# Side-chain replacements in a minibinder for an IS110 family transposase

The target was an IS110 family transposase from Corynebacterium.

Target sequence: MAYDFVIGMDVGKYFHHACVLDPQGRQVLSKRINQHEGSLRKIFGKFLTSDAEVLVVVDQPNNIGRLTVTVAQAIGADVRYLPGL

Starting minibinder: SREVERIIERGRAEQERLEEEFRRRYPELGAELEEKARQLAKKFRMYSLYLLFKAEKGKATAAEVEASLRRMLERNRESMEEAVEKAERARRQ

Predicted structure:
Amino acid sequence: MAYDFVIGMDVGKYFHHACVLDPQGRQVLSKRINQHEGSLRKIFGKFLTSDAEVLVVVDQPNNIGRLTVTVAQAIGADVRYLPGL
Amino acid sequence: SREVERIIERGRAEQERLEEEFRRRYPELGAELEEKARQLAKKFRMYSLYLLFKAEKGKATAAEVEASLRRMLERNRESMEEAVEKAERARRQ
């Protein structure tokens, strides 16, 4: 059995805003996360278990989002960028 | 899958029409409704990517994607209605 979440990251220079949706599209978490590897690992790891698939969606592909993408990929989450308008 | 992508695109258009409907109907509530609309549009895009990802992995059919998006659009309309009620109540005070 796999339980899937999507974690949306509004990335910022000092802080991020994380929004987590469950398979029905309901918001199960909304939280400010420091621009820090440990903080990012903690939030992603909360939802990424051995049986779960997690999609991390980042709103900016630039340097500001690089740590978020790097950490998400390092722990085994799939990463996508949020489509533009 | 191109079918799933088309379903998502139609859903996006429906979300945009929902936003336009409320902007037109309640122009005096602009700032509060714009922020809520932005939040809901973002959640819609995130969920659409999630559904696309599931379909790519064979964990969702096109019909399931369409049904899931329809349910989210219904919830988004309800959220906009709640935002209107809250804003109107605040203005009467």

Every structure and every effect on binding described here came from computational prediction, and none was measured.

## Design 1: Tryptophan in place of Tyr47

Tyr47, on the binder's second helix, lay against target Leu21, Pro23, Gln24 and Gly25 and hydrogen-bonded to the Pro23 backbone. Tryptophan in its place was predicted to destabilize the complex, so the starting design remained the current lead. No reliable binding arrangement emerged. The larger indole may have fitted this target loop poorly.

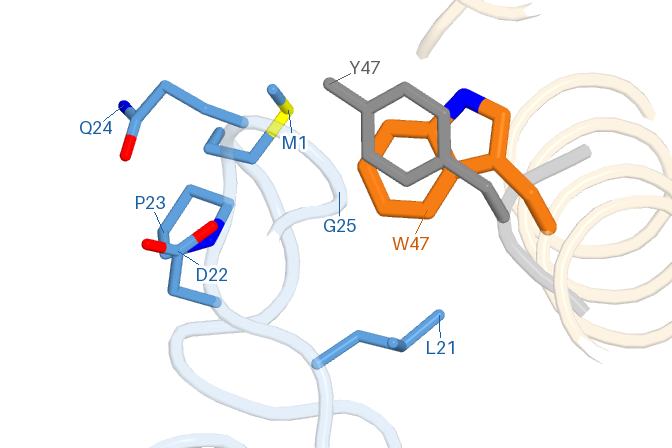
Tryptophan (orange) in place of binder Tyr47 (gray), with target residues in blue, including Leu21, Pro23, Gln24 and Gly25. In every panel, a dashed line is a polar contact in that particular model; some don't hold up in repeat predictions, and the text doesn't count them.

## Design 2: Valine in place of Tyr50

The binder's Tyr50 touched target Asp4, Phe5, Val6 and Pro23. With valine there, predicted affinity decreased, and the binder could not be placed with confidence. In this sequence context, the interface probably depended on the reach of the tyrosine ring.

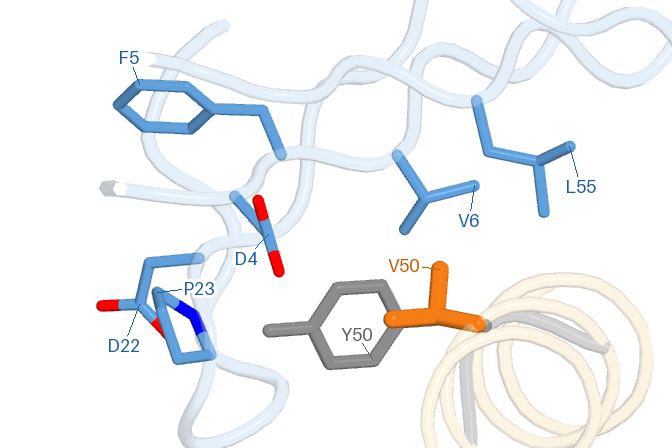
Valine in place of binder Tyr50, overlaid on the lead's pose near target Asp4, Phe5, Val6 and Pro23.

## Design 3: Serine in place of Arg45

Binder Arg45 rested against target Leu82. Serine was predicted to be deleterious and left the binding mode uncertain. Arginine's long hydrocarbon stem can cover a leucine, and serine was probably too short to do so.

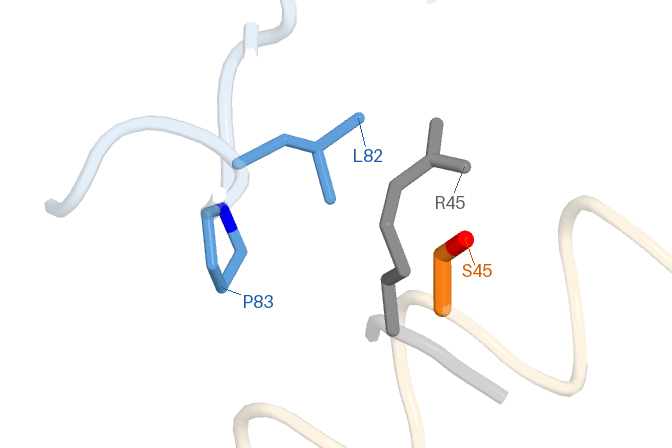
Serine in place of binder Arg45, beside target Leu82 and Pro83.

## Design 4: Isoleucine in place of Gln39

Gln39, on the binder's second helix, had no persistent contact with the target. Isoleucine increased predicted affinity, and this design became the current lead.

Ile39 made no persistent contact either. Elsewhere, binder Lys43 gained packing against target Leu21, binder Met46 reached target Val6, and binder Tyr47 added a hydrogen bond to the backbone of target Gln24. The benefit may have come from subtly different seating of the helix, although the contacts did not reveal how isoleucine would cause this.

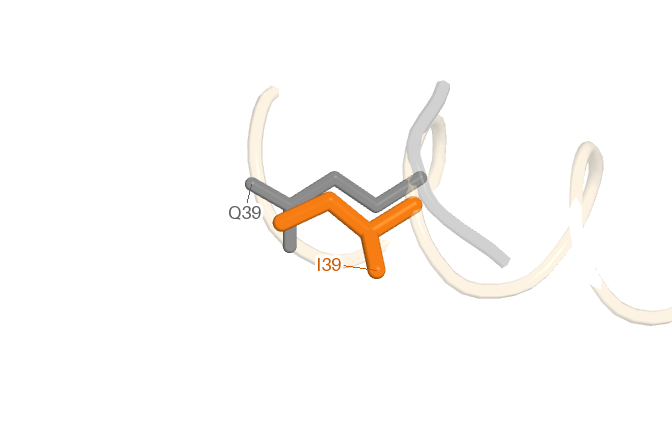
Isoleucine in place of binder Gln39, with no target residue near enough to be drawn.

## Design 5: Tryptophan in place of Tyr47, with Ile39 present

In the current lead, Tyr47 lay along target Pro23, Gln24 and Gly25 and hydrogen-bonded to the Pro23 and Gln24 backbones. Tryptophan was predicted to destabilize the complex greatly, and no dependable pose was found. The indole presumably could not reproduce the bonding geometry of tyrosine.

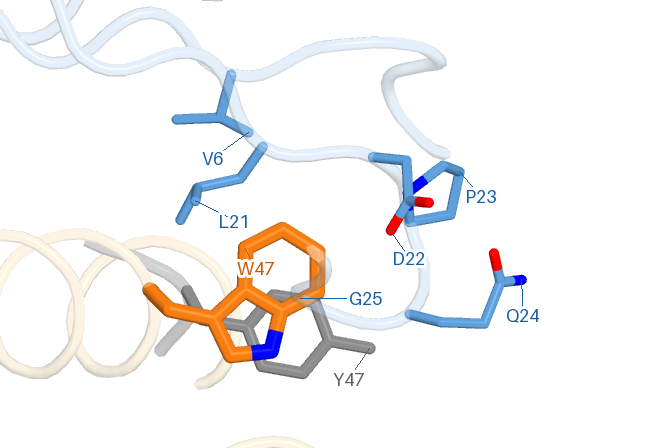
Tryptophan in place of binder Tyr47, near target Val6, Pro23, Gln24 and Gly25.

## Design 6: Phenylalanine in place of Lys54

Binder Lys54 only grazed target Tyr3. Predicted affinity fell sharply with phenylalanine, and the binder's position became uncertain. The loss of so marginal a contact did not explain the result.

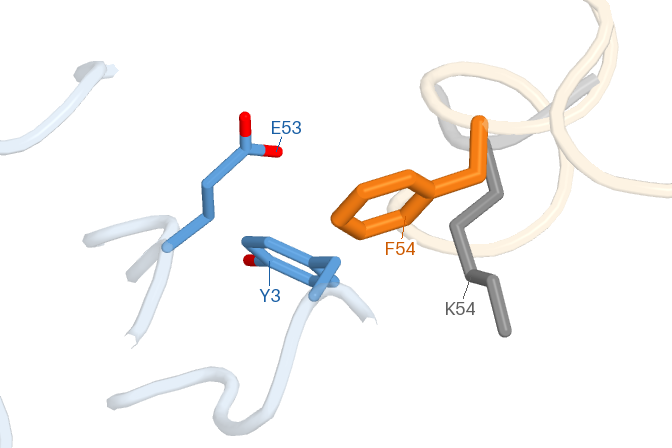
Phenylalanine in place of binder Lys54, overlaid on the lead's pose beside target Tyr3 and Glu53.

## Design 7: Alanine, lysine, tyrosine and lysine in place of Arg45, Met46, Phe53 and Arg75

Binder Arg45 touched target Leu82 and bonded to the Gly84 backbone, while binder Met46 covered target Val6, Gly8, Cys19 and Leu21. Binder Phe53 met target Tyr3, Leu55 and Arg80. From the binder's third helix, Arg75 bonded to the backbone of target Gln24 and lay against Arg26.

Together, the replacements were predicted to be strongly deleterious, with no credible docking arrangement. Placing charged Lys46 on a nonpolar patch was a plausible cause, but its effect could not be separated from the others.

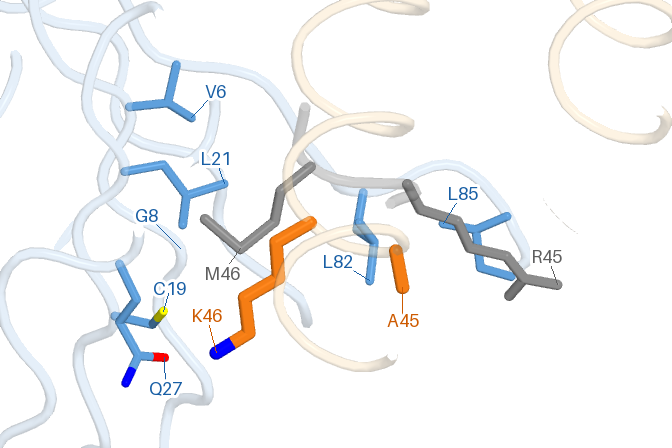
Lysine in place of binder Met46 and alanine in place of Arg45, near target Val6, Gly8, Cys19, Leu21 and Leu82.

## Design 8: Glutamate in place of Tyr50

Binder Tyr50 now contacted target Tyr3, Val6 and Pro23 and hydrogen-bonded to the Tyr3 backbone. Glutamate caused a large decrease in predicted affinity, leaving the pose unresolved. A carboxylate would probably have given up water here without finding a compensating charge.

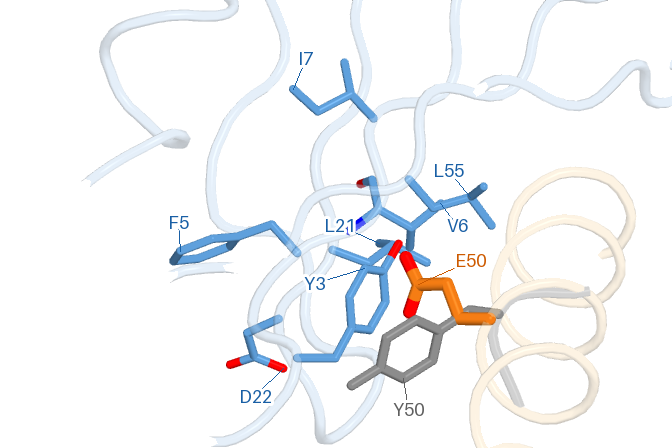
Glutamate in place of binder Tyr50, overlaid on the lead's pose near target Tyr3, Phe5 and Val6.

## Design 9: Arginine, histidine, glutamine and glutamine in place of Met46, Tyr47, Lys59 and Arg75

Binder Met46 covered the nonpolar patch around target Val6 and Leu21, and binder Tyr47 and Arg75 bonded to the target loop containing Gln24. Lys59, in a binder loop, had no lasting contact. The combination was predicted to destabilize the complex severely and gave no trustworthy pose. Charge at position 46 or weaker bonding to the target loop could have contributed, but neither was isolated.

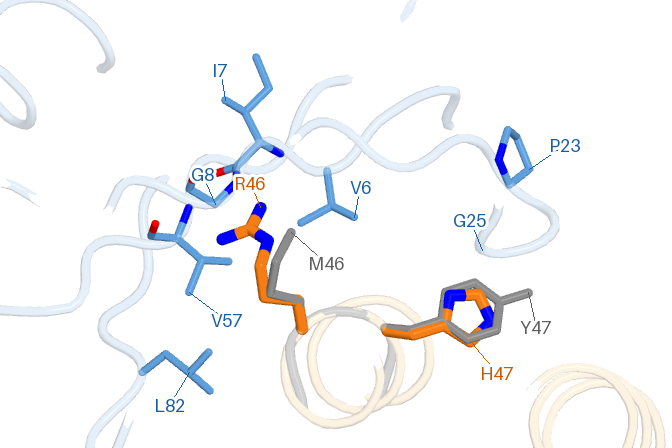
Arginine in place of binder Met46 and histidine in place of Tyr47, overlaid on the lead's pose near target Val6, Gly8, Pro23 and Gly25.

## Design 10: Aspartate in place of Arg75

Binder Arg75 bonded to the backbone of target Gln24 and lay against target Arg26, despite their shared positive charge. Aspartate was predicted to be highly deleterious, and the binder had no well-defined placement. Arginine's length and ability to donate hydrogen bonds apparently mattered more than the charge repulsion.

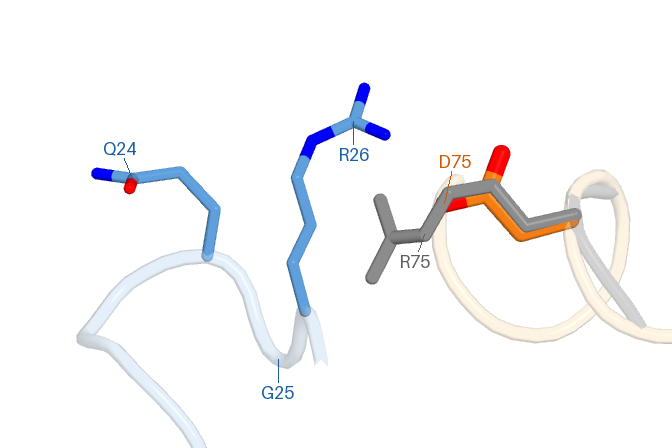
Aspartate in place of binder Arg75, overlaid on the lead's pose beside target Gln24, Gly25 and Arg26.

## Design 11: Glutamate in place of both Lys42 and Phe53

Binder Lys42 formed a salt bridge with target Asp10 and touched Leu85, while binder Phe53 met target Tyr3, Leu55 and Arg80. Predicted affinity dropped steeply with the glutamates, and no reliable complex was modelled. Glu42 may have turned attraction to Asp10 into repulsion, though this design alone could not apportion the loss.

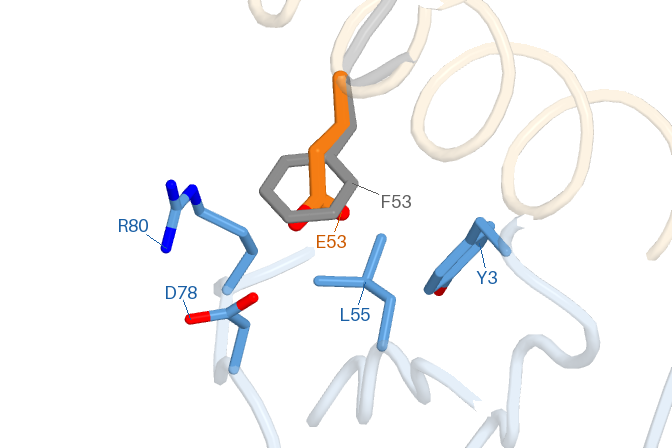
Glutamate in place of binder Phe53, overlaid on the lead's pose near target Tyr3, Leu55, Asp78 and Arg80.

## Design 12: Histidine in place of Tyr50

Binder Tyr50 bonded to the backbone of target Tyr3 and covered Tyr3, Val6 and Pro23. Histidine was predicted to destabilize the complex greatly, with no clear binding mode. Its smaller, more polar ring probably could not span the same surface.

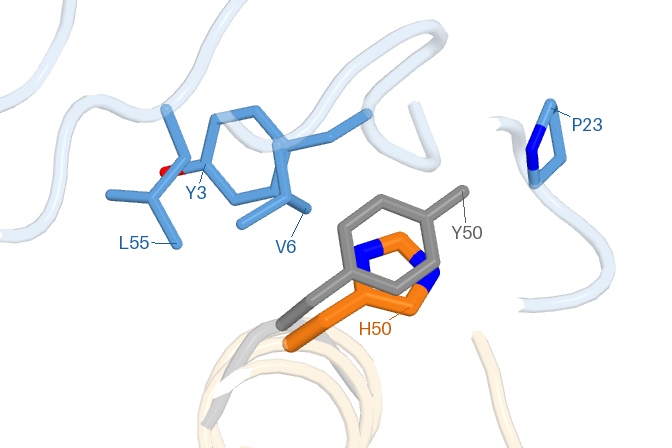
Histidine in place of binder Tyr50, among target Tyr3, Val6, Pro23 and Leu55.

## Design 13: Tryptophan in place of Tyr47 and alanine in place of Arg91

Binder Tyr47 bonded to the backbone of target Pro23 and Gln24, whereas Arg91, on the binder's third helix, had no regular target partner. The pair of replacements was predicted to be strongly deleterious, and the pose was uncertain. Tryptophan alone had done similar harm in this lead, so it was sufficient to account for the loss.

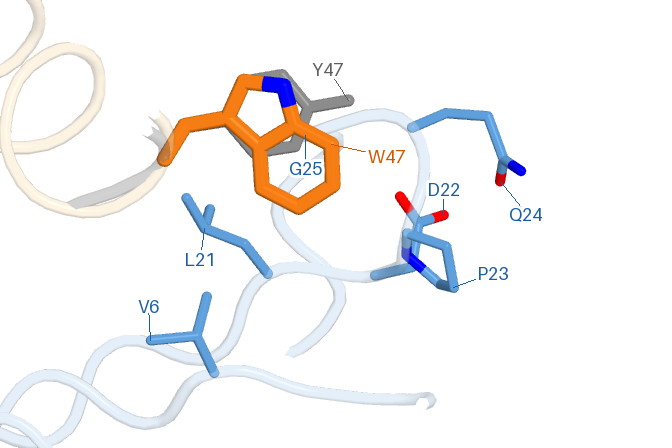
Tryptophan in place of binder Tyr47, overlaid on the lead's pose near target Leu21, Pro23, Gln24 and Gly25.

## Design 14: Glutamate in place of Phe53

The ring of binder Phe53 lay against target Tyr3, Leu55 and Arg80. Glutamate was predicted to be roughly neutral and was not carried forward. It kept contact with Arg80 and formed a salt bridge to it, which may have offset the lost nonpolar packing. This suggested that the loss in design 11 had required Glu42, acting either alone or with the second glutamate.

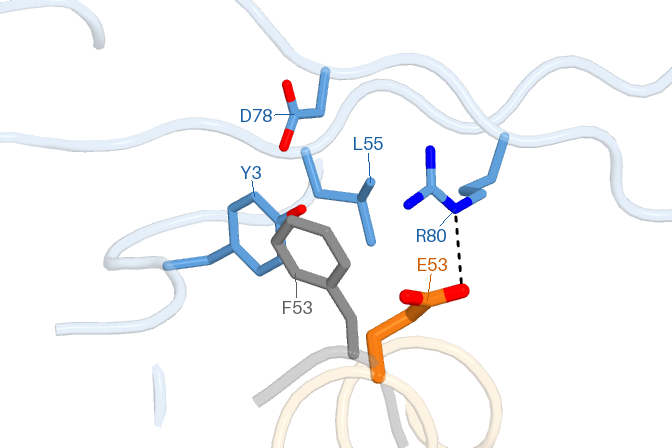
Glutamate in place of binder Phe53, with target Tyr3, Leu55, Asp78 and Arg80.

## Design 15: Tyrosine in place of Ala41 and glutamine in place of Lys43

Binder Ala41 made no sustained target contact. Binder Lys43 touched target Cys19, Leu21 and Gln27 and hydrogen-bonded to Gln27. The replacements were predicted to stabilize the complex, and both joined Ile39 in the current lead.

Tyr41 found no steady partner, while Gln43 kept the Leu21 contact and the Gln27 bond. Binder Tyr50 exchanged packing against target Tyr3 for Asp4 and Phe5, binder Tyr47 lost its bond to target Gln24, and binder Phe53 left target Arg80. A neutral amide may have suited the edge of the nonpolar patch, but the contacts offered no clear explanation, and neither replacement was tested alone.

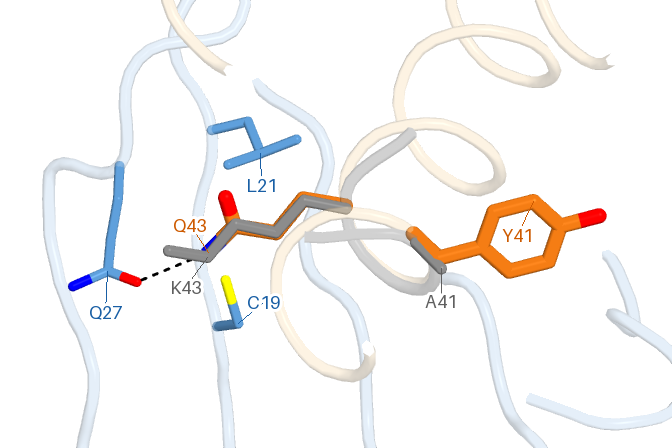
Glutamine in place of binder Lys43 and tyrosine in place of Ala41, with target Cys19, Leu21 and Gln27.

## Design 16: Tryptophan in place of Tyr47, with Tyr41 and Gln43 present

Binder Tyr47 still lay along target Pro23, Gln24 and Gly25, bonding to the Pro23 backbone. Tryptophan greatly decreased predicted affinity and again yielded no convincing pose. The same direction of effect in different leads suggested a local mismatch between the indole and the loop.

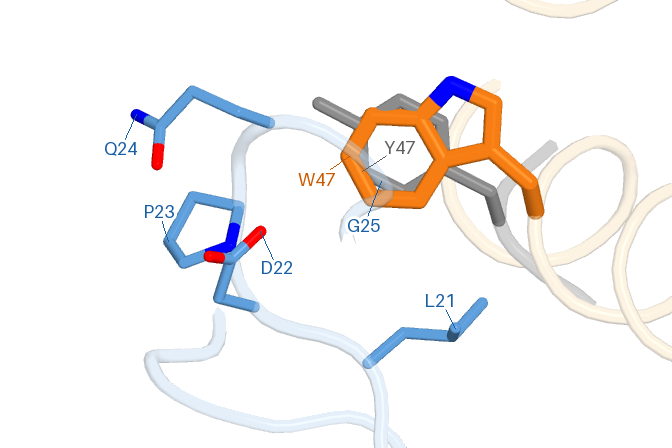
Tryptophan in place of binder Tyr47, beside target Leu21 through Gly25.

## Design 17: Leucine, valine, leucine and alanine in place of Lys42, Tyr50, Phe53 and Arg92

In the current lead, Lys42 touched target Leu85 but no longer paired with Asp10. Binder Tyr50 covered target Asp4, Phe5, Val6 and Pro23, binder Phe53 met target Leu55 and Asp78, and binder Arg92 had no consistent contact. Predicted affinity increased greatly, and this design became the current lead.

The binder shifted on the target. Its Leu42 settled against target Met9, Asp10 and Cys19, its Val50 touched only Val6, and its Leu53 just brushed Leu55 and Arg80. Binder Arg38 and Arg45 gained salt bridges to target Asp10 and Asp59, respectively, and binder Ile39 reached target His17. Binder Tyr47 lost its hold on target Pro23, and binder Lys57 lost its salt bridge to target Glu53.

Valine at position 50 had been predicted to be deleterious in the starting design. Here, new contacts earlier in the helix may have made the large ring dispensable, although no single replacement could be credited.

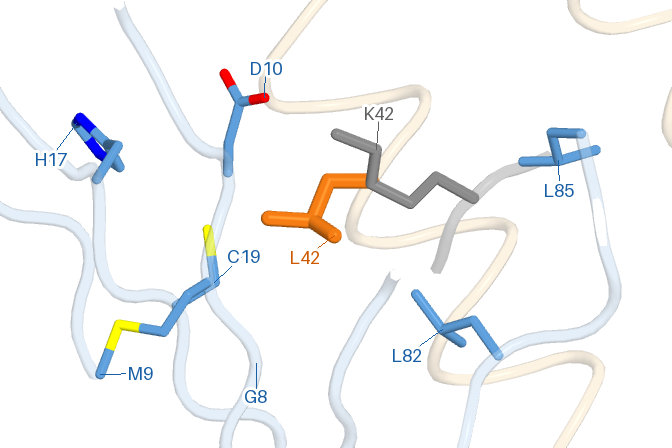
Leucine in place of binder Lys42, near target Met9, Asp10, His17, Cys19 and Leu85.

## Design 18: Glutamine in place of Leu42 and asparagine in place of Met46

Binder Leu42 contacted target Met9, Asp10 and Cys19, and binder Met46 spread across target Val6, Ile7, Gly8, Cys19, Leu21 and Val57. The amides were predicted to be severely deleterious and were not kept. No reliable pose remained, probably because polar groups were poorly suited to burial against these strands, though their separate effects were unknown.

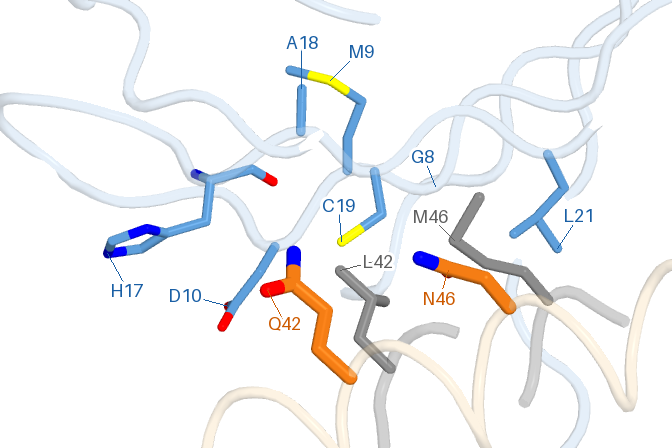
Asparagine in place of binder Met46 and glutamine in place of Leu42, near target Gly8, Met9, Asp10, Cys19 and Leu21.

## The final design and what the predictions favored

Design 17 was the best overall, with predicted affinity far above that of the start and a confidently modelled interface. It carried Ile39, Tyr41, Leu42, Gln43, Val50, Leu53 and Ala92.

Final sequence: SREVERIIERGRAEQERLEEEFRRRYPELGAELEEKARILYLQFRMYSLVLLLKAEKGKATAAEVEASLRRMLERNRESMEEAVEKAERARAQ

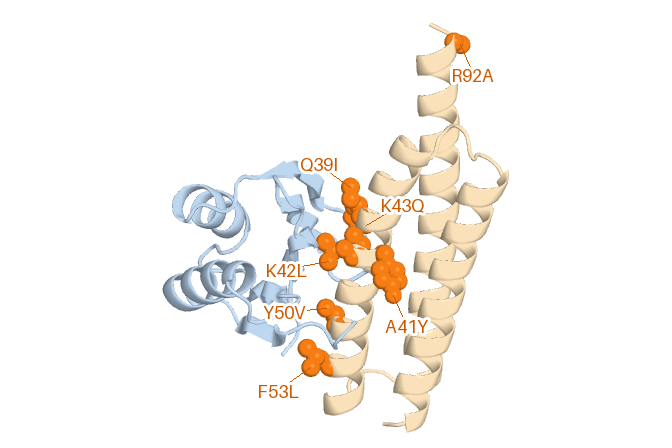
The whole final complex, with the target pale blue, the binder pale orange and side chains that differ from the start as orange spheres.

The predictions favored a helix presenting a nonpolar face to the target's strands. Binder Met46 lay at its center, flanked by Leu42 and Val50, with Leu49 against target Val57 and Leu82 and Ile39 against target His17.

Around this core, they favored polar side chains able to reach specific partners. Binder Tyr47 and Arg75 bonded to the backbone of the target loop around Gln24, and binder Gln43 bonded to target Gln27. Binder Glu35, Arg38 and Arg45 paired with target Arg32, Asp10 and Asp59, respectively.

On the binder, the predictions disfavored serine at position 45, tryptophan at 47, glutamate or histidine at 50, phenylalanine at 54 and aspartate at 75. Charged or polar replacements at 46, and glutamate or glutamine at 42, also fared poorly, though they were tried only in combinations. Position 53 was more permissive, while valine at 50 was favored only alongside other replacements and a shifted pose.